# Side chains at the interface of a minibinder and ribonuclease VapC

The target was ribonuclease VapC: MPDAVTTLVDANVLIDVMSGDPANHAGSRRALAIAASEGPVAINPIVYAEVSTPFGSADAVDRALASMELARLDLPWSAAYRTSQAFLAYRRAGGSRRSPLPDFYIGAHAELAGLRLLTRDNARYATYFPTVELMAP

The starting minibinder was: MIREVKELIERVFEKLEAEPEKITYEGMAILFFQMNQLLKQAKRSPKEARKVIKILRKLLKMNVEEIVAEAEAYFEAYLAEKGR

Predicted structure:
């Protein structure tokens, strides 16, 4: 009777799983498996772009992502302004100029679409997207 | 028996994590797929769980290159069955 939970997965979790990083692999692998057992697991184009950097071709990326059974969601235009406002709030609170705007778009996507967000970097999302359900490895 | 399956899966991943330079990102993703499918199989019945334990113990006797090759073969068989 409860609805399945759809989870948007941040690139850092996927990279942990695929790289075999000894510090983070086991935690991220287990968190991803739990998320998949609770509902669909998805990425957006920002996550695709970030996860693609260690691959030699788009075909290799697509095979890896298909084997992980990740759904692909469009990046919503309607989240663009929310992204800007969250980033500005971060900067006004003393945030570094190097903070990546794409992370705020991921948070805004999760917020707008009512998705849970699986990420290792949850403090920033908790601060600027407090209504988003966060899942950590 | 499911606890033992999960422990054996962890040991497979620990083996690969010790030699990450021998695995491509695609190879690790495909291994993750195989391990998830084996866990699903083990949950179907105690008989299936015993088969899965046997498979995992066999994998643990292999080196990293052999484990990755088994995962690739598993995924290729899966794709062929889907009629691609």
């Amino acid at each position: 009777m409860p609805d399945a939970v759809t989870t948007l997965v941040d690139a850092n979790v996927l990279i942990d799983v695929m790289s075999g990083d000894p510090a983070n692999h086991a935690g991220s692998r287990r968190a991803l498996a739990i998320a998949a057992s609770e509902g669909p697991v998805a990425i957006n184009p920002i996550v695709y772009a970030e996860v693609s950097t260690p691959f030699g071709s788009a075909d290799a990326v697509d095979r890896a992502l298909a084997s992980m059974e990740l759904a692909r969601l469009d990046l919503p235009w309607s989240a663009a302004y929310r992204t800007s406002q969250a980033f500005l709030a971060y900067r006004r609170a003393g945030g570094s100029r190097r903070s990546p705007l794409p992370d705020f778009y991921i948070g805004a996507h999760a917020e707008l679409a009512g998705l849970r967000l699986l990420t290792r970097d949850n403090a920033r999302y908790a601060t600027y997207f407090p209504t988003v359900e966060l899942m950590a490895p | 028996m499911i606890r033992e399956v999960k422990e054996l899966i962890e040991r497979v991943f620990e083996k690969l994590e010790a030699e990450p330079e021998k695995i491509t990102y695609e190879g690790m993703a495909i291994l993750f797929f195989q391990m998830n499918q084996l866990l699903k199989q083990a949950k179907r019945s105690p008989k299936e769980a015993r088969k899965v334990i046997k498979i995992l113990r066999k994998l643990l006797k292999m080196n990293v290159e052999e484990i990755v090759a088994e995962a690739e073969a598993y995924f290729e068989a899966y794709l062929a069955e889907k009629g691609r």

Every structure and binding outcome described here came from a computational prediction, and none was measured.

## Binder helices 2 and 4

The first mutant put tryptophan in place of the binder's Tyr25, which lay against target Met18, Ser19, Pro54 and Phe55. The swap was predicted to be neutral, so tyrosine stayed. Tryptophan kept those neighbours and also reached target Ile15, which suggested room for a larger ring but little reward for filling it.

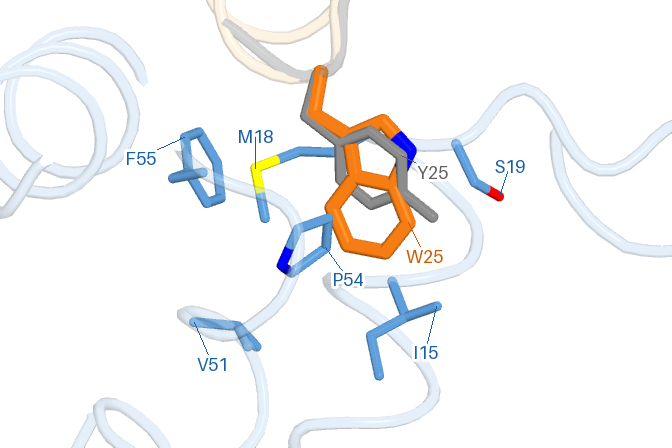
Tryptophan (orange) in place of binder Tyr25 (gray), with target residues in blue, including Ile15, Met18 and Phe55. Throughout, dashed lines are the polar contacts of just the one model drawn; the text counts only contacts that most of the models share.

Next came leucine in place of the same Tyr25, over target Met18 and Phe55. Computed binding went down. The binder could not be placed reliably on the target, so there were no contacts to read, but a smaller, branched side chain may have covered this patch less well than a ring.

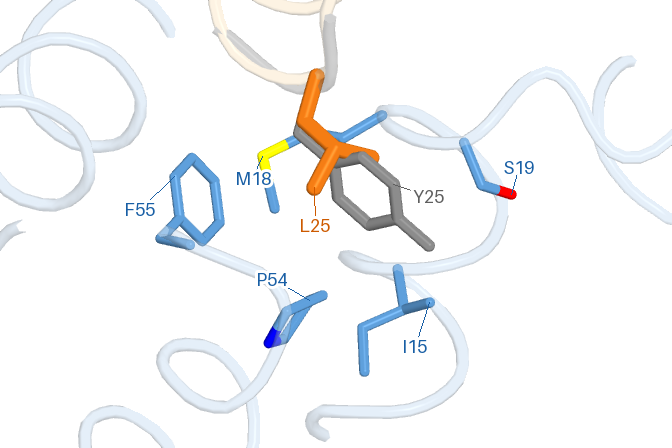
Leucine in place of binder Tyr25, with target Met18, Pro54 and Phe55.

On helix 4, tyrosine went in place of the binder's Phe75, which rested on target Arg63 and Ser67. Predicted affinity increased, and this became the best design so far. The ring kept the same partners, while binder Glu17 gained a salt bridge to target Arg29 and binder Phe33 met target Glu69. A hydroxyl may have suited these polar surroundings, though no hydrogen bond appeared to confirm it.

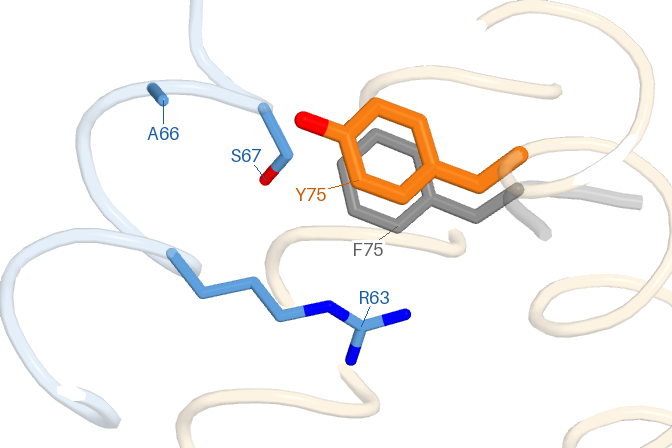
Tyrosine in place of binder Phe75, with target Arg63 and Ser67.

With Tyr75 carried forward, the next mutant had leucine in place of binder Ala29, which nestled among target Met18, Ala64 and Met68. This was predicted to be severely damaging. No credible arrangement of the complex emerged. Most likely, a space that fitted a methyl group could not take leucine without pushing the proteins apart.

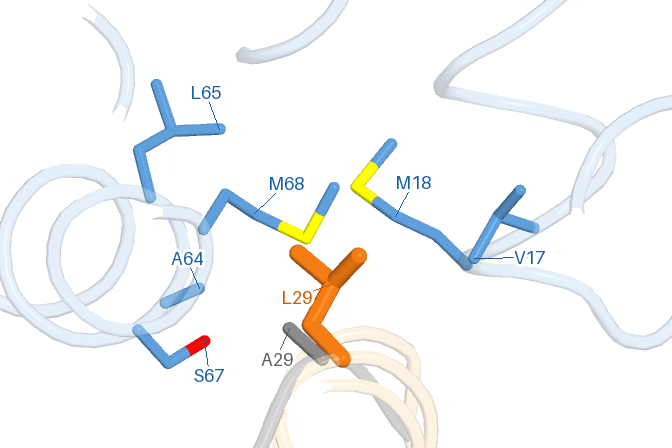
Leucine in place of binder Ala29, with target Met18, Ala64 and Met68.

Then came tryptophan in place of binder Tyr75, the neighbour of target Arg63 and Ser67. The swap was expected to hurt. The new ring touched target Ala66 and Ser67 but left Arg63, which also lost its salt bridges to binder Glu72 and Glu76. The extra bulk seemed to rearrange this corner of the interface.

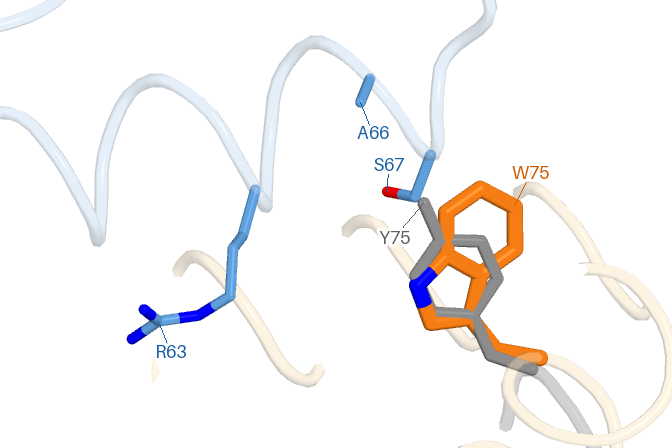
Tryptophan in place of binder Tyr75, with target Arg63, Ala66 and Ser67.

Tryptophan in place of binder Tyr25 returned, now alongside Tyr75, again replacing the ring on target Met18, Ser19, Pro54 and Phe55. It was predicted to be tolerated, with no gain, and was not kept. The contact with target Ile15 reappeared, and binder Glu17 lost its salt bridge to target Arg29. Perhaps these changes were minor, or perhaps they cancelled.

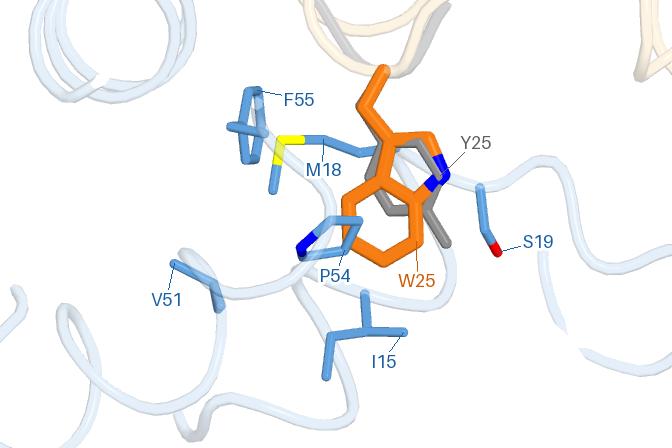
Tryptophan in place of binder Tyr25, with target Ile15, Met18 and Pro54.

## Binder helix 1, facing target His25 and Arg29

On helix 1, a mutant carried tyrosine in place of binder Phe13, whose ring leaned on target His25 and Arg29. The swap was predicted to be beneficial and joined Tyr75 in the best design so far. Tyrosine touched the same residues, so the contacts did not explain the gain. Plausibly, a ring with a polar tip was a better companion for histidine and arginine.

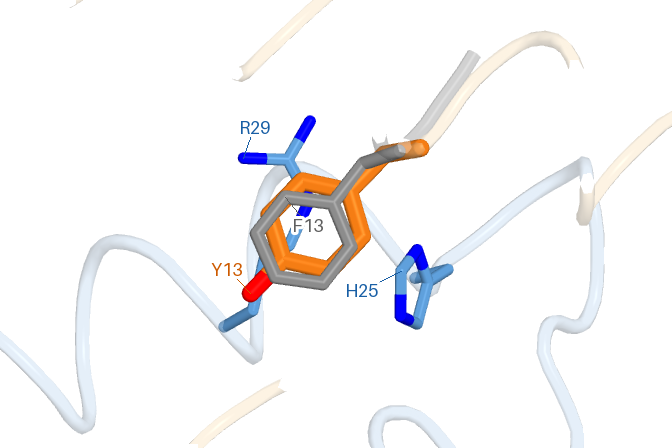
Tyrosine in place of binder Phe13, with target His25 and Arg29.

What about glutamate in place of that new Tyr13, trading the ring on target His25 and Arg29 for a negative charge? Predicted affinity decreased. Glutamate formed a salt bridge with target Arg29 but let go of His25, and binder Glu72 lost its bridge to target Arg63. Apparently the charge pair could not replace the broad surface of a ring.

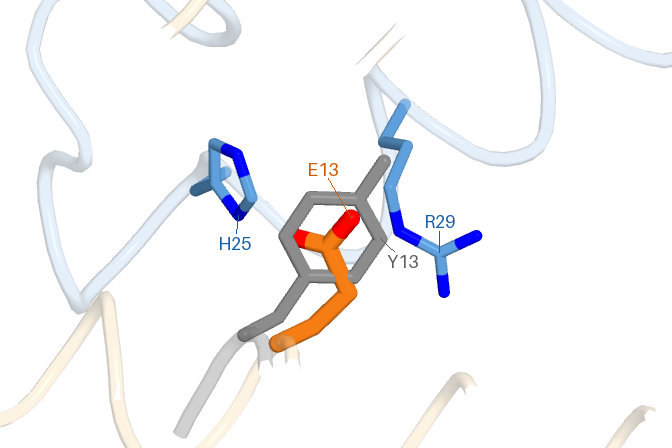
Glutamate in place of binder Tyr13, with target His25 and Arg29.

## Around target Arg63 and along binder helix 2

Phenylalanine in place of binder Tyr75 removed the hydroxyl beside target Arg63 and Ser67, this time with Tyr13 present. Computed binding fell. The ring's partners were unchanged, and binder Ala29 even gained a backbone hydrogen bond to target Ser67. The contacts offered no explanation, but the comparison had now favored tyrosine in both directions.

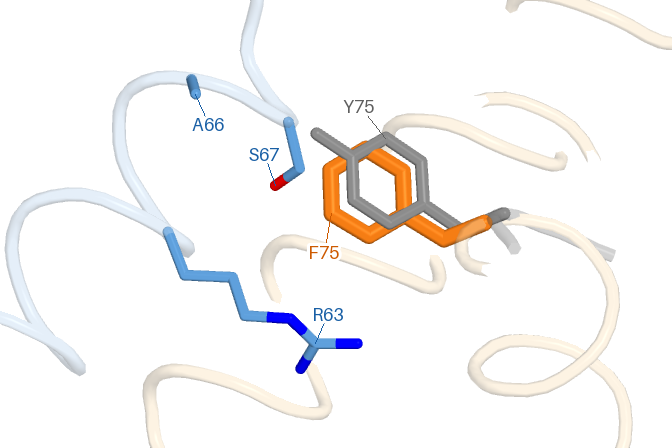
Phenylalanine in place of binder Tyr75, with target Arg63 and Ser67.

The following mutant placed a hydroxyl on helix 2, with tyrosine in place of binder Phe33, which lay on target Ser67 and Glu69. This was predicted to be deleterious. Tyrosine kept those neighbours, leaving the cause unclear. One possibility was that its hydroxyl gave up some water without finding a partner in return.

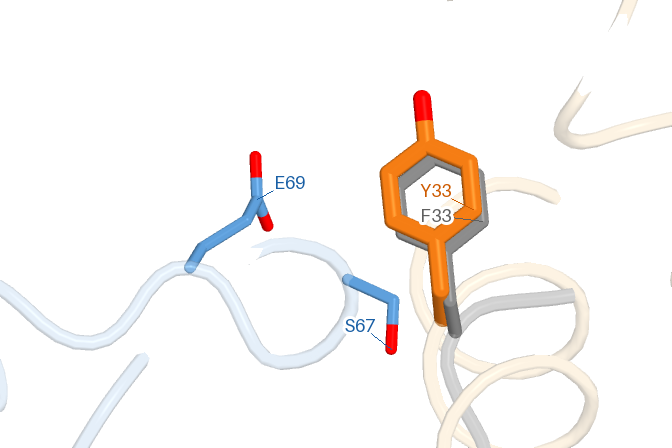
Tyrosine in place of binder Phe33, with target Ser67 and Glu69.

Next was tryptophan in place of binder Glu72, a salt-bridge partner of target Arg63. The swap was expected to hurt. Tryptophan found no lasting contact with the target, and binder Glu76 also lost its bridge to that arginine. The likely trouble was a bulky group that unsettled its surroundings and supplied no packing of its own.

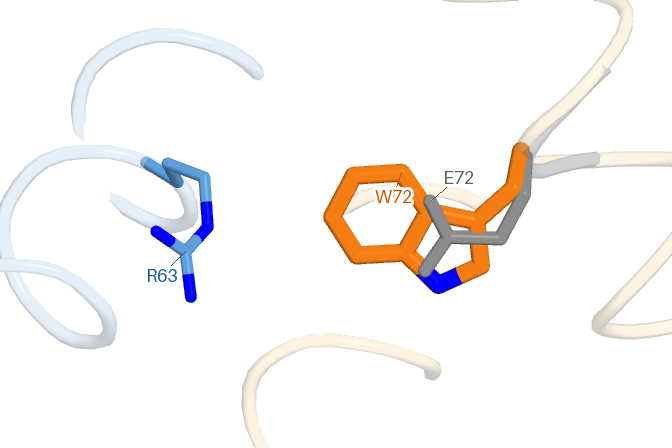
Tryptophan in place of binder Glu72, with target Arg63.

Back on helix 2, aspartate went in place of binder Tyr25, the ring covering target Met18, Ser19, Pro54 and Phe55. Predicted affinity decreased sharply. The prediction gave no dependable binding geometry. A short, charged side chain is costly to bury, and on this largely nonpolar patch it probably added that penalty to the loss of the ring.

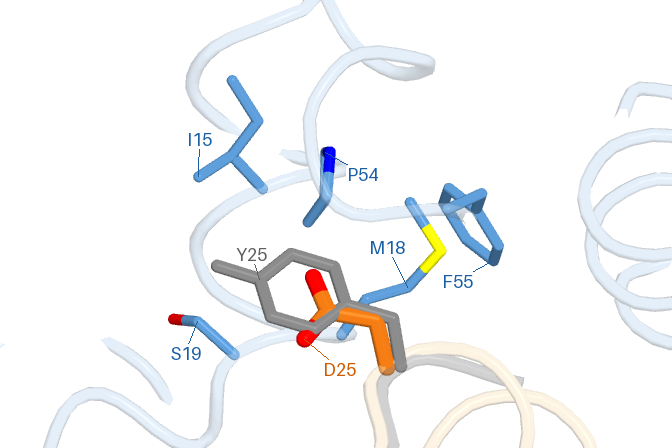
Aspartate in place of binder Tyr25, with target Met18, Pro54 and Phe55.

One residue along came alanine in place of binder Glu26, which touched target Ala64 and formed a salt bridge with target Arg63. Computed binding held about level, and glutamate was retained. Alanine only grazed target Phe55 and Ala64, and the bridges from binder Glu72 and Glu76 to target Arg63 vanished too. This suggested that broken bridges alone did not explain the earlier results with tryptophan at binder positions 72 and 75.

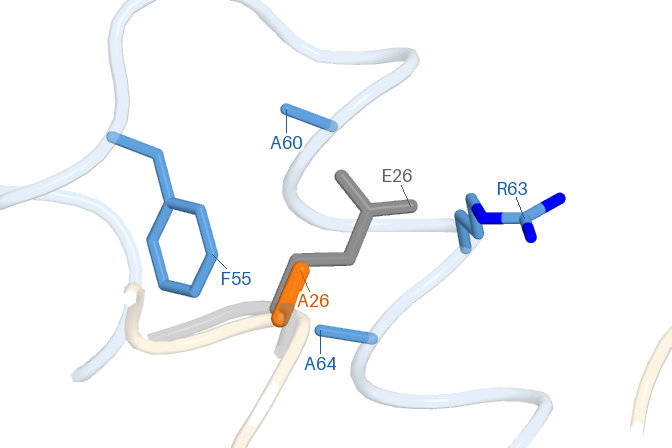
Alanine in place of binder Glu26, with target Phe55, Arg63 and Ala64.

Farther down the helix, methionine went in place of binder Asn36, which only brushed target Ala33. The swap was predicted to be neutral and was not carried forward. Methionine made a similarly faint contact with target Ala36, so neither side chain seemed to contribute much.

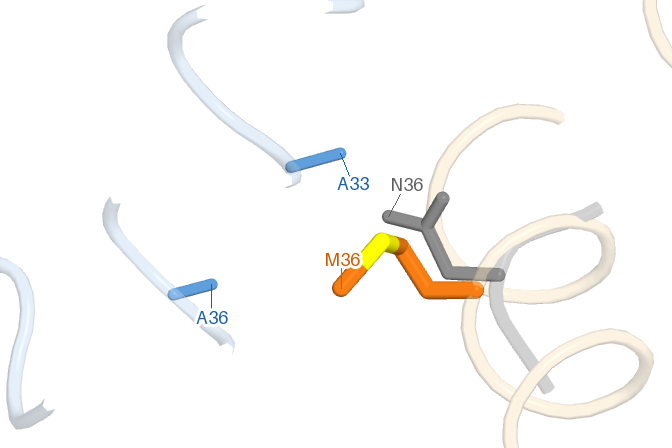
Methionine in place of binder Asn36, with target Ala33 and Ala36.

Tryptophan in place of binder Tyr75, on target Arg63 and Ser67, came up again, now in the design containing Tyr13. It was predicted to be damaging. As before, the ring exchanged target Arg63 for Ala66, and binder Glu72 and Glu76 lost their salt bridges. The repetition strengthened the inference that tryptophan's shape fitted poorly here.

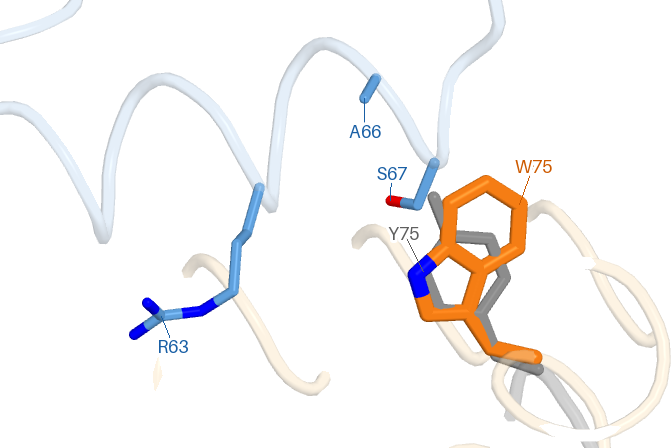
Tryptophan in place of binder Tyr75, with target Arg63, Ala66 and Ser67.

## The target surfaces near Ser19, Ala33 and Glu69

Another mutant had histidine in place of binder Pro20, a helix 1 residue with just a glancing contact to target Ser19. This was predicted to be strongly advantageous, and the best design so far now held His20 with Tyr13 and Tyr75. Histidine lay along target Ser19 and the loop of Gly20, Asp21 and Pro22. Its flat, polar ring probably suited that previously underused surface, although removing proline may also have relaxed the binder's backbone.

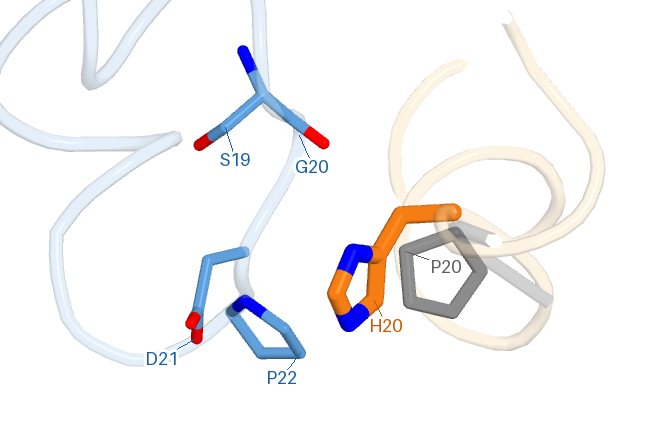
Histidine in place of binder Pro20, with target Ser19, Gly20, Asp21 and Pro22.

On that background came tyrosine in place of binder Asn36, still scarcely in reach of target Ala33. Predicted affinity was essentially unchanged, so asparagine stayed. Yet tyrosine settled against target Ala33 and Ala36 and hydrogen-bonded to the latter's backbone, while binder Tyr78 gained a hydrogen bond to target Glu69. Such bonds may merely have replaced those to water.

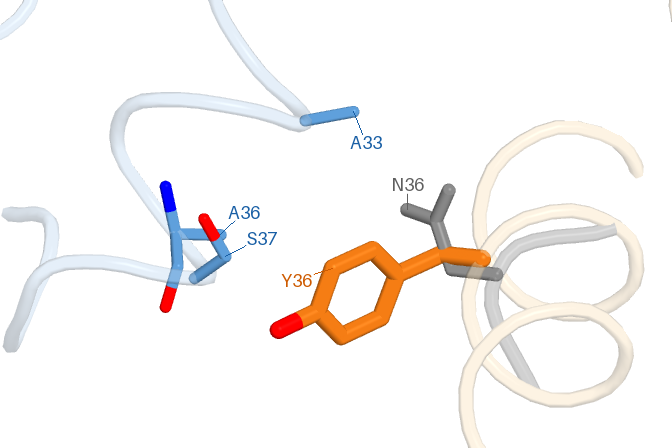
Tyrosine in place of binder Asn36, with target Ala33, Ala36 and Ser37.

Tyrosine in place of binder Phe33, against target Ser67 and Glu69, was then tried with His20 present. Computed binding went down. This time the ring lost target Glu69 and only skimmed Ser67. Since tyrosine had also fared worse with those contacts intact, the hydroxyl itself seemed unwelcome here.

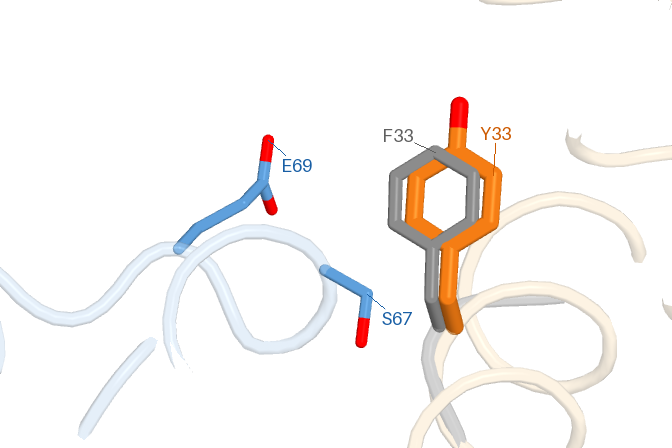
Tyrosine in place of binder Phe33, with target Ser67 and Glu69.

Next door, methionine went in place of binder Phe32, which sat among target Val17, Arg29, Leu32, Ala33 and Met68. The swap was predicted to be deleterious. Of those target residues, methionine kept only Val17 and Arg29. Elsewhere, binder Tyr25 and Glu26 reached target Ile15 and Ala60, respectively, while binder Glu17, Met28 and Phe33 lost interactions. A slender, flexible chain probably filled the pocket less well and let the binder shift.

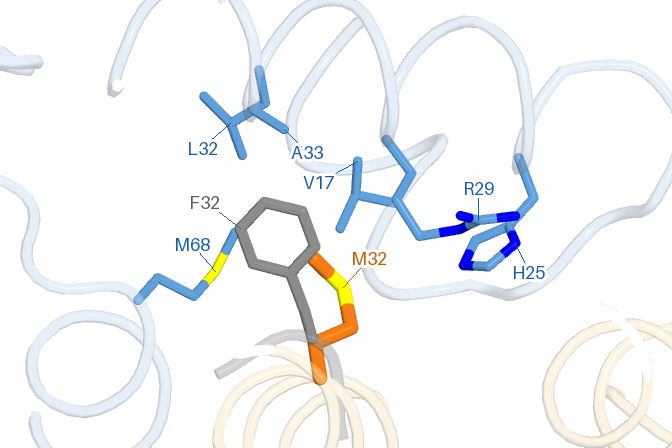
Methionine in place of binder Phe32, with target Val17, Arg29, Leu32 and Met68.

## The interface as a whole

The best design overall carried tyrosine in place of Phe13, histidine in place of Pro20 and tyrosine in place of Phe75. Its computed binding was far better than that of the start, and its interface was modelled with confidence.

Its sequence was: MIREVKELIERVYEKLEAEHEKITYEGMAILFFQMNQLLKQAKRSPKEARKVIKILRKLLKMNVEEIVAEAEAYYEAYLAEKGR

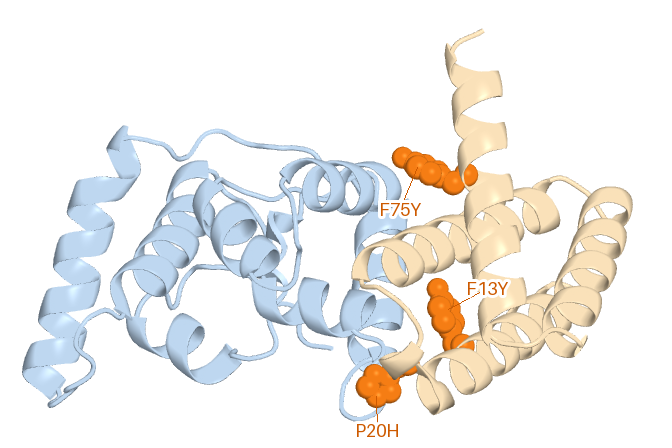
The final complex, with the target pale blue, the binder pale orange and the side chains that differ from the start as orange spheres.

So what did this target want from a binder? On helix 2, the predictions favored large rings around a small residue. Binder position 25 called for an aromatic side chain over target Met18, Pro54 and Phe55, with tyrosine and tryptophan about equal. Phenylalanine was preferred at position 32, in the pocket lined by target Val17, Leu32 and Met68, and also at position 33. Between them, position 29 did best as a small alanine.

Around that core, the predictions favored rings with polar groups: tyrosine at binder position 13 against target His25 and Arg29, tyrosine at 75 beside target Ser67, and above all histidine at 20 along the target's loop from Gly20 to Pro22. Binder glutamates complemented the target's arginines, but Glu26 appeared dispensable, and extra contacts from position 36 brought no predicted benefit.

The binder swaps most strongly disfavored were leucine's bulk at 29 and aspartate's charge at 25. The predictions also argued against giving up the rings at 13, 25 or 32, adding a hydroxyl at 33, and placing tryptophan at 72 or 75.